Nanobody variants against methionine--tRNA ligase

This site on methionine--tRNA ligase mixes charged side chains with scattered nonpolar ones. Charged groups are comfortable in water, so a binder that covers them must make up for the water it displaces. All structures and outcomes here come from computation, with nothing measured in the laboratory.

Target sequence: MEEAPVEEKKEEIPTEATYSDFAKLELKVGLVKSAEILEKSEKLLRLTVDFGTEERQVLSGIRKFYSPEDVVGKKFVFVTNLQRRKIMGLESQAMIMAAEDENGIVLLQPEKDITPGSKVC

Starting nanobody: EVQLLESGGGEVQPGGSLRLSCAASGFTFSSSNTSWYRQAPGKQREWVSTITSGDDAYYAESVKGRFTISRDNAKNTLYLQMSSLRAEDTAVYYCAKVVPRELYRRRPGEHYWGQGTLVTVKP

Predicted structure:
Amino acid sequence: MEEAPVEEKKEEIPTEATYSDFAKLELKVGLVKSAEILEKSEKLLRLTVDFGTEERQVLSGIRKFYSPEDVVGKKFVFVTNLQRRKIMGLESQAMIMAAEDENGIVLLQPEKDITPGSKVC
Amino acid sequence: EVQLLESGGGEVQPGGSLRLSCAASGFTFSSSNTSWYRQAPGKQREWVSTITSGDDAYYAESVKGRFTISRDNAKNTLYLQMSSLRAEDTAVYYCAKVVPRELYRRRPGEHYWGQGTLVTVKP
């Protein structure tokens, strides 16, 4: 929601990403330890996510498609170094990755079991 | 037929403890994920805790450190040990057999539910 694809220097921005561009993102596997509905929001779940060395709070607009029991105890892919946002007075400290098609969204998971906090590359 | 029967609710003072039980039948209990939910008057039903078929336990932040979920597969019974109870814990508590989120879109919260047991924490 914060990504603004249109900026001032349009013609000089490359159309391809370099490896250096990709390397700026921190992507990690996180284990969801808890999830809560937010009473004042029809869209948000508040997740507590274990990244191995730390836990983070994540707010995500997945409530229409996922309930707390659908995500707790499962591992997903997160971006962990985006600019943090406050939503409804709460800080969101990572972004859960999802794929979307005409039927809605599906969260991205590791194909096999892996340690929370593992780097995604 | 899946059946879930909660018991152990009652009135308790703030700071007190209760142990809830849920007798389960009609499915393979040891291989299922099971959960506790609660619903306070005028509020949506909220997730409290889940124990997985691998016996890993997960808790809502509001109860973490105060509640302990456990189970006895020989007795097909799910437990919730509640301690340090607060007025905001007053609710009807429900046992649930978690329906896995398969490939198709079921509505969130569509699980098998018990009838509930009332927990009242006096003000």
């Amino acid at each position: 929601m914060e990504e603004a694809p249109v900026e001032e220097k349009k013609e000089e921005i490359p159309t391809e990403a370099t490896y250096s561009d990709f390397a700026k993102l921190e992507l990690k596997v996180g284990l969801v330890k808890s999830a809560e509905i937010l009473e004042k929001s029809e869209k948000l779940l508040r997740l507590t996510v274990d990244f191995g060395t730390e836990e983070r709070q994540v707010l995500s607009g997945i409530r229409k498609f996922y309930s707390p029991e659908d995500v707790v105890g499962k591992k997903f892919v997160f971006v962990t170094n985006l600019q943090r946002r406050k939503i409804m007075g709460l800080e969101s400290q990572a972004m859960i990755m999802a794929a979307e098609d005409e039927n809605g969204i599906v969260l991205l998971q590791p194909e096999k079991d892996i340690t929370p906090g593992s780097k995604v590359c | 037929e899946v059946q879930l029967l909660e018991s152990g609710g009652g009135e308790v003072q703030p700071g007190g403890s209760l142990r809830l039980s849920c007798a389960a039948s009609g499915f393979t209990f040891s291989s299922s994920n099971t959960s506790w939910y609660r619903q306070a008057p005028g509020k949506q039903r909220e997730w409290v805790s889940t124990i997985t078929s691998g016996d890993d336990a997960y808790y809502a932040e509001s109860v973490k450190g105060r509640f302990t979920i456990s189970r006895d597969n020989a007795k097909n019974t799910l437990y919730l040990q509640m301690s340090s109870l607060r007025a905001e814990d007053t609710a009807v508590y429900y046992c649930a057999k978690v329906v896995p989120r398969e490939l198709y879109r079921r509505r969130p919260g569509e699980h098998y539910w018990g009838q509930g047991t009332l927990v009242t924490v006096k003000p």

Residues are numbered sequentially along each chain, not by an antibody scheme. Each variant is made from, and compared with, the current lead, the best design so far.

The starting nanobody has no reliable placement on the target, so its contacts are unknown. What does Y58F, which removes a hydroxyl from CDR2, do?

Prediction: Modelled affinity decreases. The variant cannot be placed reliably either, so contacts offer no explanation.

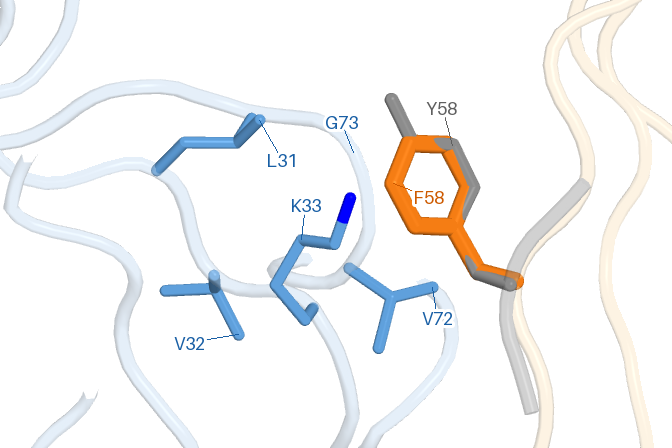
Y58F near target Lys33, Val72 and Gly73, with the old side chain gray, the new one orange and target residues blue. Each close-up shows one of several predicted models, with close polar atoms joined by dashes; some don't hold up in repeat predictions, and the text doesn't count them.

What follows from R101P, which puts proline in place of a CDR3 arginine whose partners are unknown?

Prediction: The variant is a poorer predicted binder. Its position remains uncertain, as does the cause.

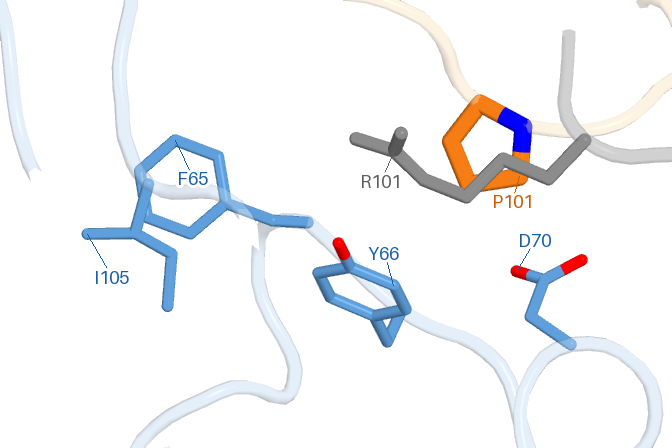
R101P with target Phe65, Tyr66 and Asp70.

How does Y58L fare, exchanging the CDR2 aromatic ring for a branched side chain?

Prediction: It is expected to hurt. Again, no trustworthy contacts show why.

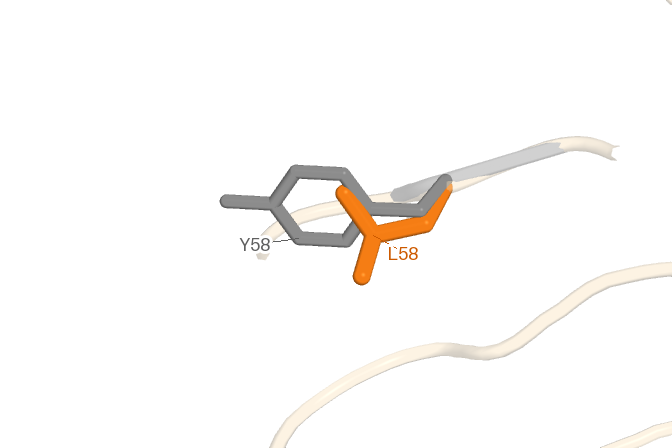
Y58L, with the old binder overlaid on the new pose and no target residue near enough to draw.

What happens with Y104R, which gives a positive charge to a CDR3 position with no known partners?

Prediction: Predicted affinity increases, and this variant becomes the current lead. The complex is now well defined, with binder Arg104 forming a salt bridge to target Asp70. Pairing these charges probably helps anchor the loop.

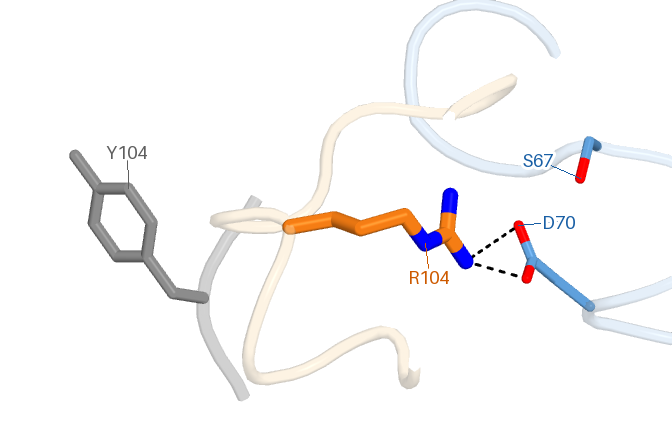
Y104R with target Ser67 and Asp70, the old binder overlaid on the new pose.

In CDR2, Thr50 grazes target Glu69 and Val72, while Tyr58 rests against target Lys33, Val72 and Gly73. What do T50R and Y58V do together?

Prediction: The modelled interaction gets much weaker, and the defined placement is lost. Arginine may crowd the interface, or valine may cover too little surface; the effects cannot be separated.

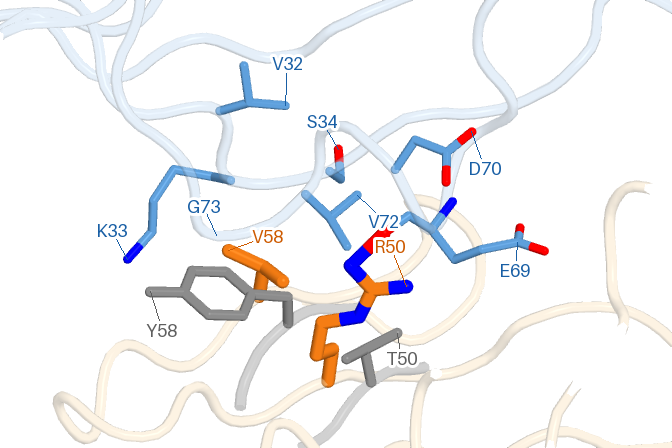
T50R and Y58V with target Lys33, Glu69, Val72 and Gly73.

CDR3 His111 lies against target Glu69 and hydrogen-bonds to it. What is the effect of H111M?

Prediction: It is predicted to be very harmful, leaving no dependable model of the complex. Methionine's side chain cannot donate a hydrogen bond to the carboxylate, a likely cause.

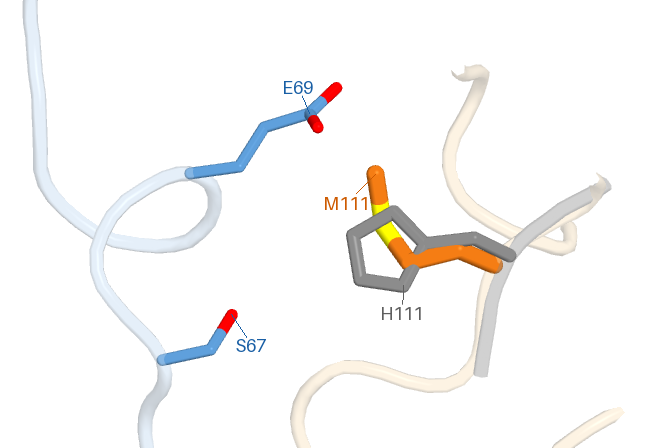
H111M with target Ser67 and Glu69.

In the current lead, binder Arg101 hydrogen-bonds to the backbone of target Phe65 and touches target Tyr66. How does R101P fare in this setting?

Prediction: Predicted affinity decreases, and the placement becomes uncertain. Proline cannot donate that hydrogen bond and may also bend CDR3 unfavorably.

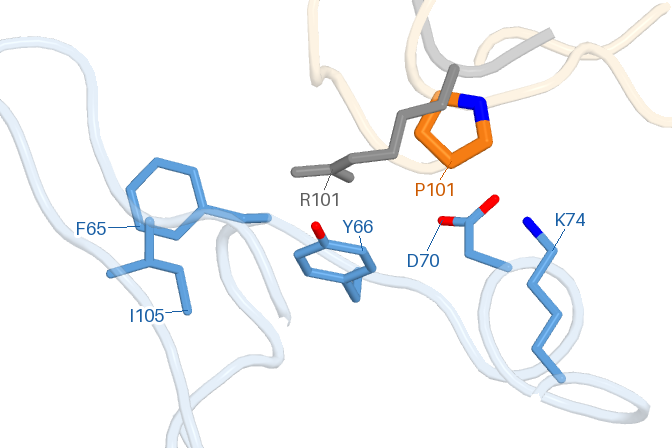
R101P with target Phe65, Tyr66, Asp70 and Lys74.

CDR3 Gly109 only brushes target Ser67. What does G109P do?

Prediction: The modelled interaction gets much stronger, and the mutation joins Y104R in the current lead. Pro109 nestles against target Phe65, Tyr66 and Ser67, while binder Pro108 leaves target Lys64, Phe65 and Tyr66. Elsewhere, binder Ser35 meets target Glu69, binder Ala60 meets target Glu36, and binder Gln44 hydrogen-bonds to the backbone of target Glu39. Proline plausibly adds contact surface and stiffens the loop, reseating the nanobody.

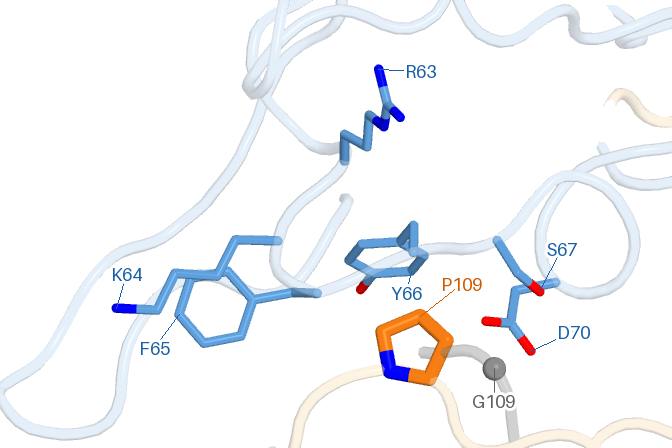
G109P with target Phe65, Tyr66 and Ser67.

Ala96, at the base of CDR3, makes no lasting contact with the target. What comes of A96Y?

Prediction: This is a far poorer predicted binder, with no settled position. The large ring may disturb the nanobody's own packing, though contacts do not establish this.

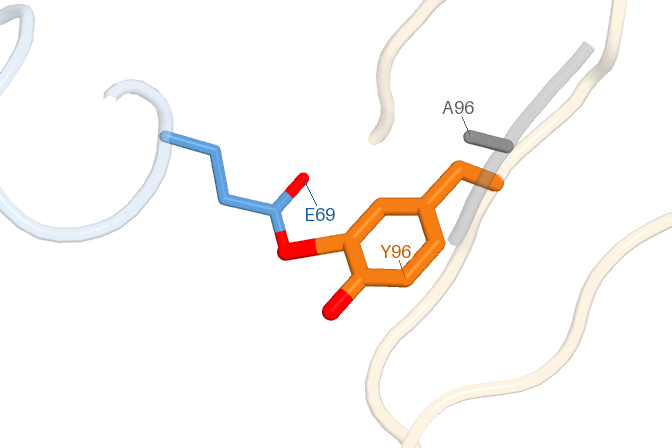
A96Y with target Glu69.

What if A96H, at that same noncontacting position, accompanies H111Y, which replaces the histidine hydrogen-bonded to target Glu69?

Prediction: The pair is expected to hurt greatly, and no clear arrangement emerges. Both mutations add bulk where another substitution also fares badly, so either could be responsible.

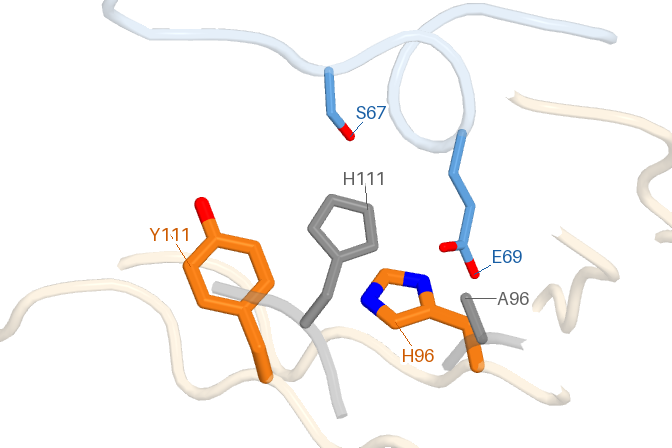
A96H and H111Y with target Ser67 and Glu69.

Binder Tyr58 still covers target Lys33, Val72 and Gly73. What does Y58L do to the current lead?

Prediction: Computed affinity decreases sharply, and the complex is no longer well defined. Leucine is nonpolar but probably cannot match the reach and flat face of tyrosine.

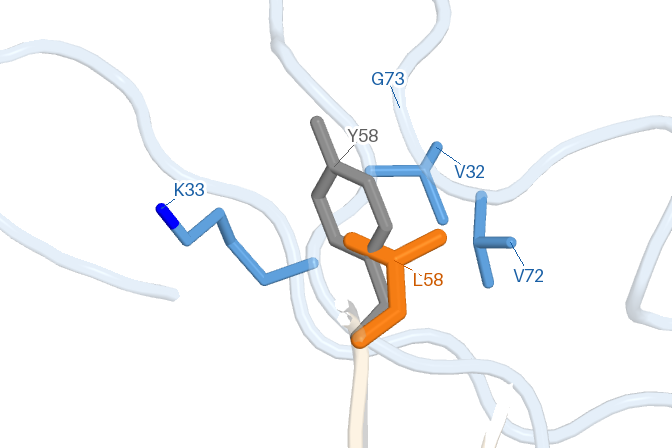
Y58L overlaid on the earlier design's pose, with target Lys33, Val72 and Gly73.

Binder Arg104 pairs with target Asp70, and binder Pro109 sits against target Phe65, Tyr66 and Ser67. How do R104Q and P109N fare together?

Prediction: The modelled interaction gets far weaker, with no reliable placement. Glutamine lacks the charge and asparagine the rigid ring, and either loss may matter.

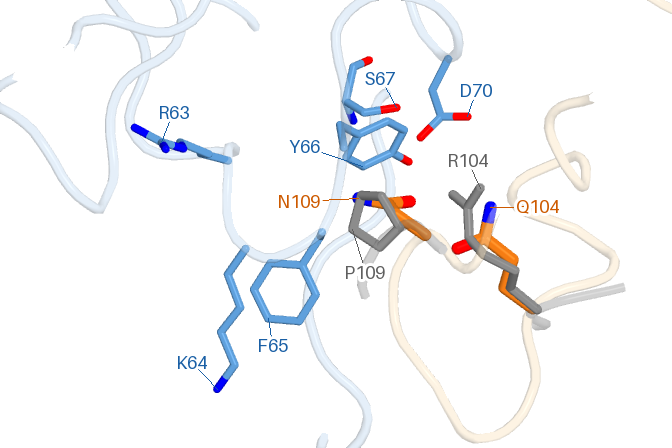
R104Q and P109N with target Phe65, Tyr66, Ser67 and Asp70.

Binder Thr50 now rests on target Val72, while binder His111 hydrogen-bonds to target Glu69. What results from T50R with H111K?

Prediction: The combination is predicted to be very harmful, and its contacts cannot be assigned. Shape may matter more than added positive charge near target Glu69, although neither mutation is tested alone.

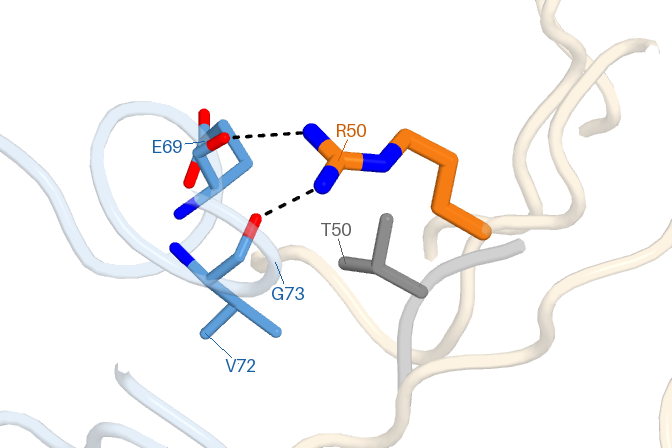
T50R with target Glu69, Val72 and Gly73.

In CDR3, Val98 touches target Glu69, and Arg105 has no persistent target partner. What do V98S and R105K do?

Prediction: The variant is a better predicted binder, and both mutations enter the current lead. Ser98 still touches target Glu69, Lys105 remains unengaged, and binder Arg106 gains a hydrogen bond to the backbone of target Gly104. A small polar serine may suit the carboxylate better than valine, but the credit cannot be divided.

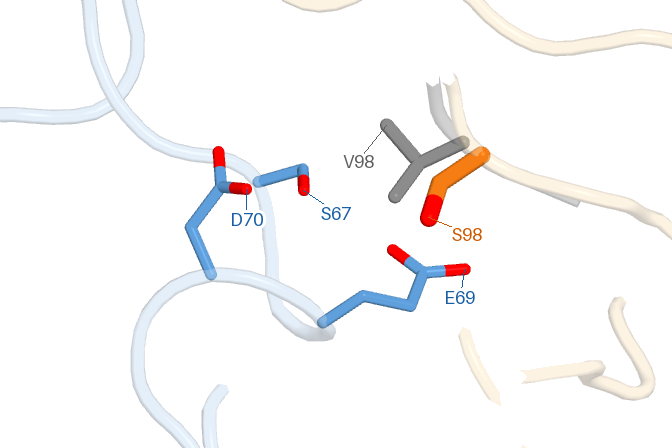
V98S with target Ser67, Glu69 and Asp70.

Binder Arg104 now engages both target Asp70 and the backbone of target Phe65, while binder Tyr58 lies on target Lys33, Val72 and Gly73. What happens with Y58F and R104K?

Prediction: Predicted affinity decreases steeply. Phe58 keeps the ring's contacts, but Lys104 has no stable hold on the target. Binder Arg101 pairs with target Asp70 and loses its hydrogen bond to target Tyr66. Around target Glu69, binder Thr50 gains contact, Ser98 trades packing for a hydrogen bond, and Ser35 loses its hydrogen bond. Losing arginine's broad guanidinium group is a plausible cause, though Y58F, unfavorable in the starting design, may contribute.

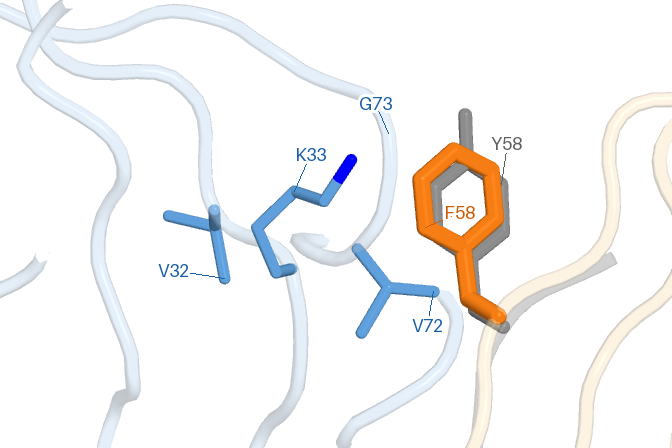
Y58F with target Lys33, Val72 and Gly73.

What does R104F do alone, replacing the arginine that links to target Asp70 and the Phe65 backbone?

Prediction: It is expected to hurt badly. Phe104 merely skims target Asn103, and binder Glu61 loses its contacts with target Ser34 and Thr48. Binder Ser98 again trades packing for a hydrogen bond to target Glu69. The likely problem is that phenylalanine supplies neither of arginine's polar links.

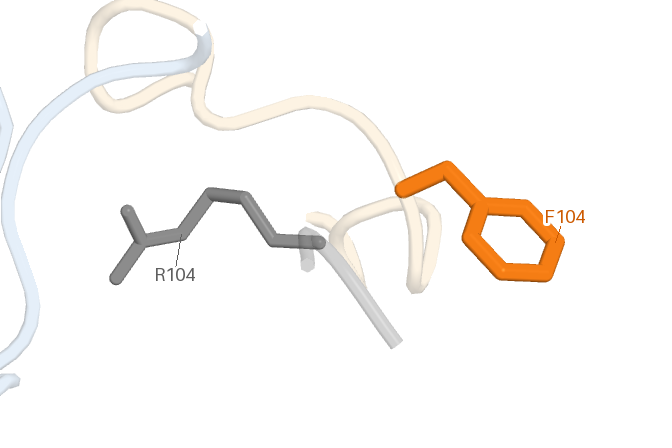
R104F, with the old binder overlaid on the new pose and no target residue close enough to show.

The best design overall carries V98S, Y104R, R105K and G109P. It is a far better predicted binder than the start, with a confidently modelled interface.

Final sequence: EVQLLESGGGEVQPGGSLRLSCAASGFTFSSSNTSWYRQAPGKQREWVSTITSGDDAYYAESVKGRFTISRDNAKNTLYLQMSSLRAEDTAVYYCAKSVPRELRKRRPPEHYWGQGTLVTVKP

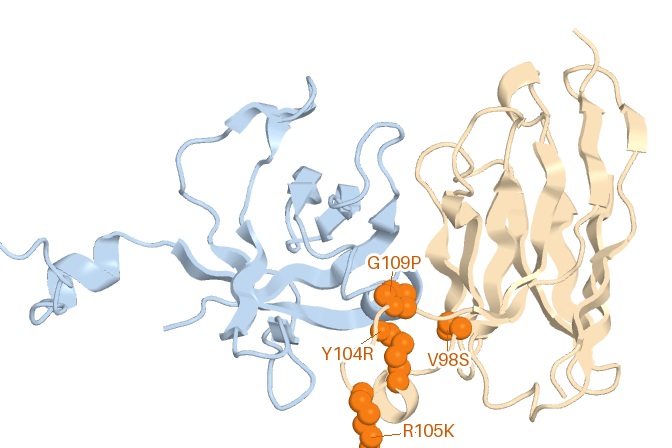
The whole final complex, with the target pale blue, the binder pale orange and side chains that differ from the start as orange spheres.

The predictions favor a CDR3 fitted to the target stretch from Phe65 to Asp70. Binder position 104 does best with arginine, which reaches both target Asp70 and the Phe65 backbone, and position 109 with proline, which lies against target Phe65 through Ser67. Binder Arg101 adds hydrogen bonds to this stretch. Target Glu69 is served by hydrogen bonds from binder Ser35, Tyr37 and His111, with the small Ser98 alongside. In CDR2, the predictions favor tyrosine at 58, over target Lys33, Val72 and Gly73.

Other modelled contacts go untested by mutation. Binder Arg106 forms a salt bridge with target Asp101, framework Trp47 covers target Pro68 and Val72, and framework Gln44 and Glu61 contribute hydrogen bonds.

The predictions disfavor aromatic residues at binder position 104, proline at 101, methionine at 111, leucine or phenylalanine at 58, and bulk at 96. Arginine at 50, lysine at 111, and lysine or glutamine at 104 also look risky, though they appear only in paired mutations. Positive charge seems to help at this site when the side chain's shape also fits its acidic partner.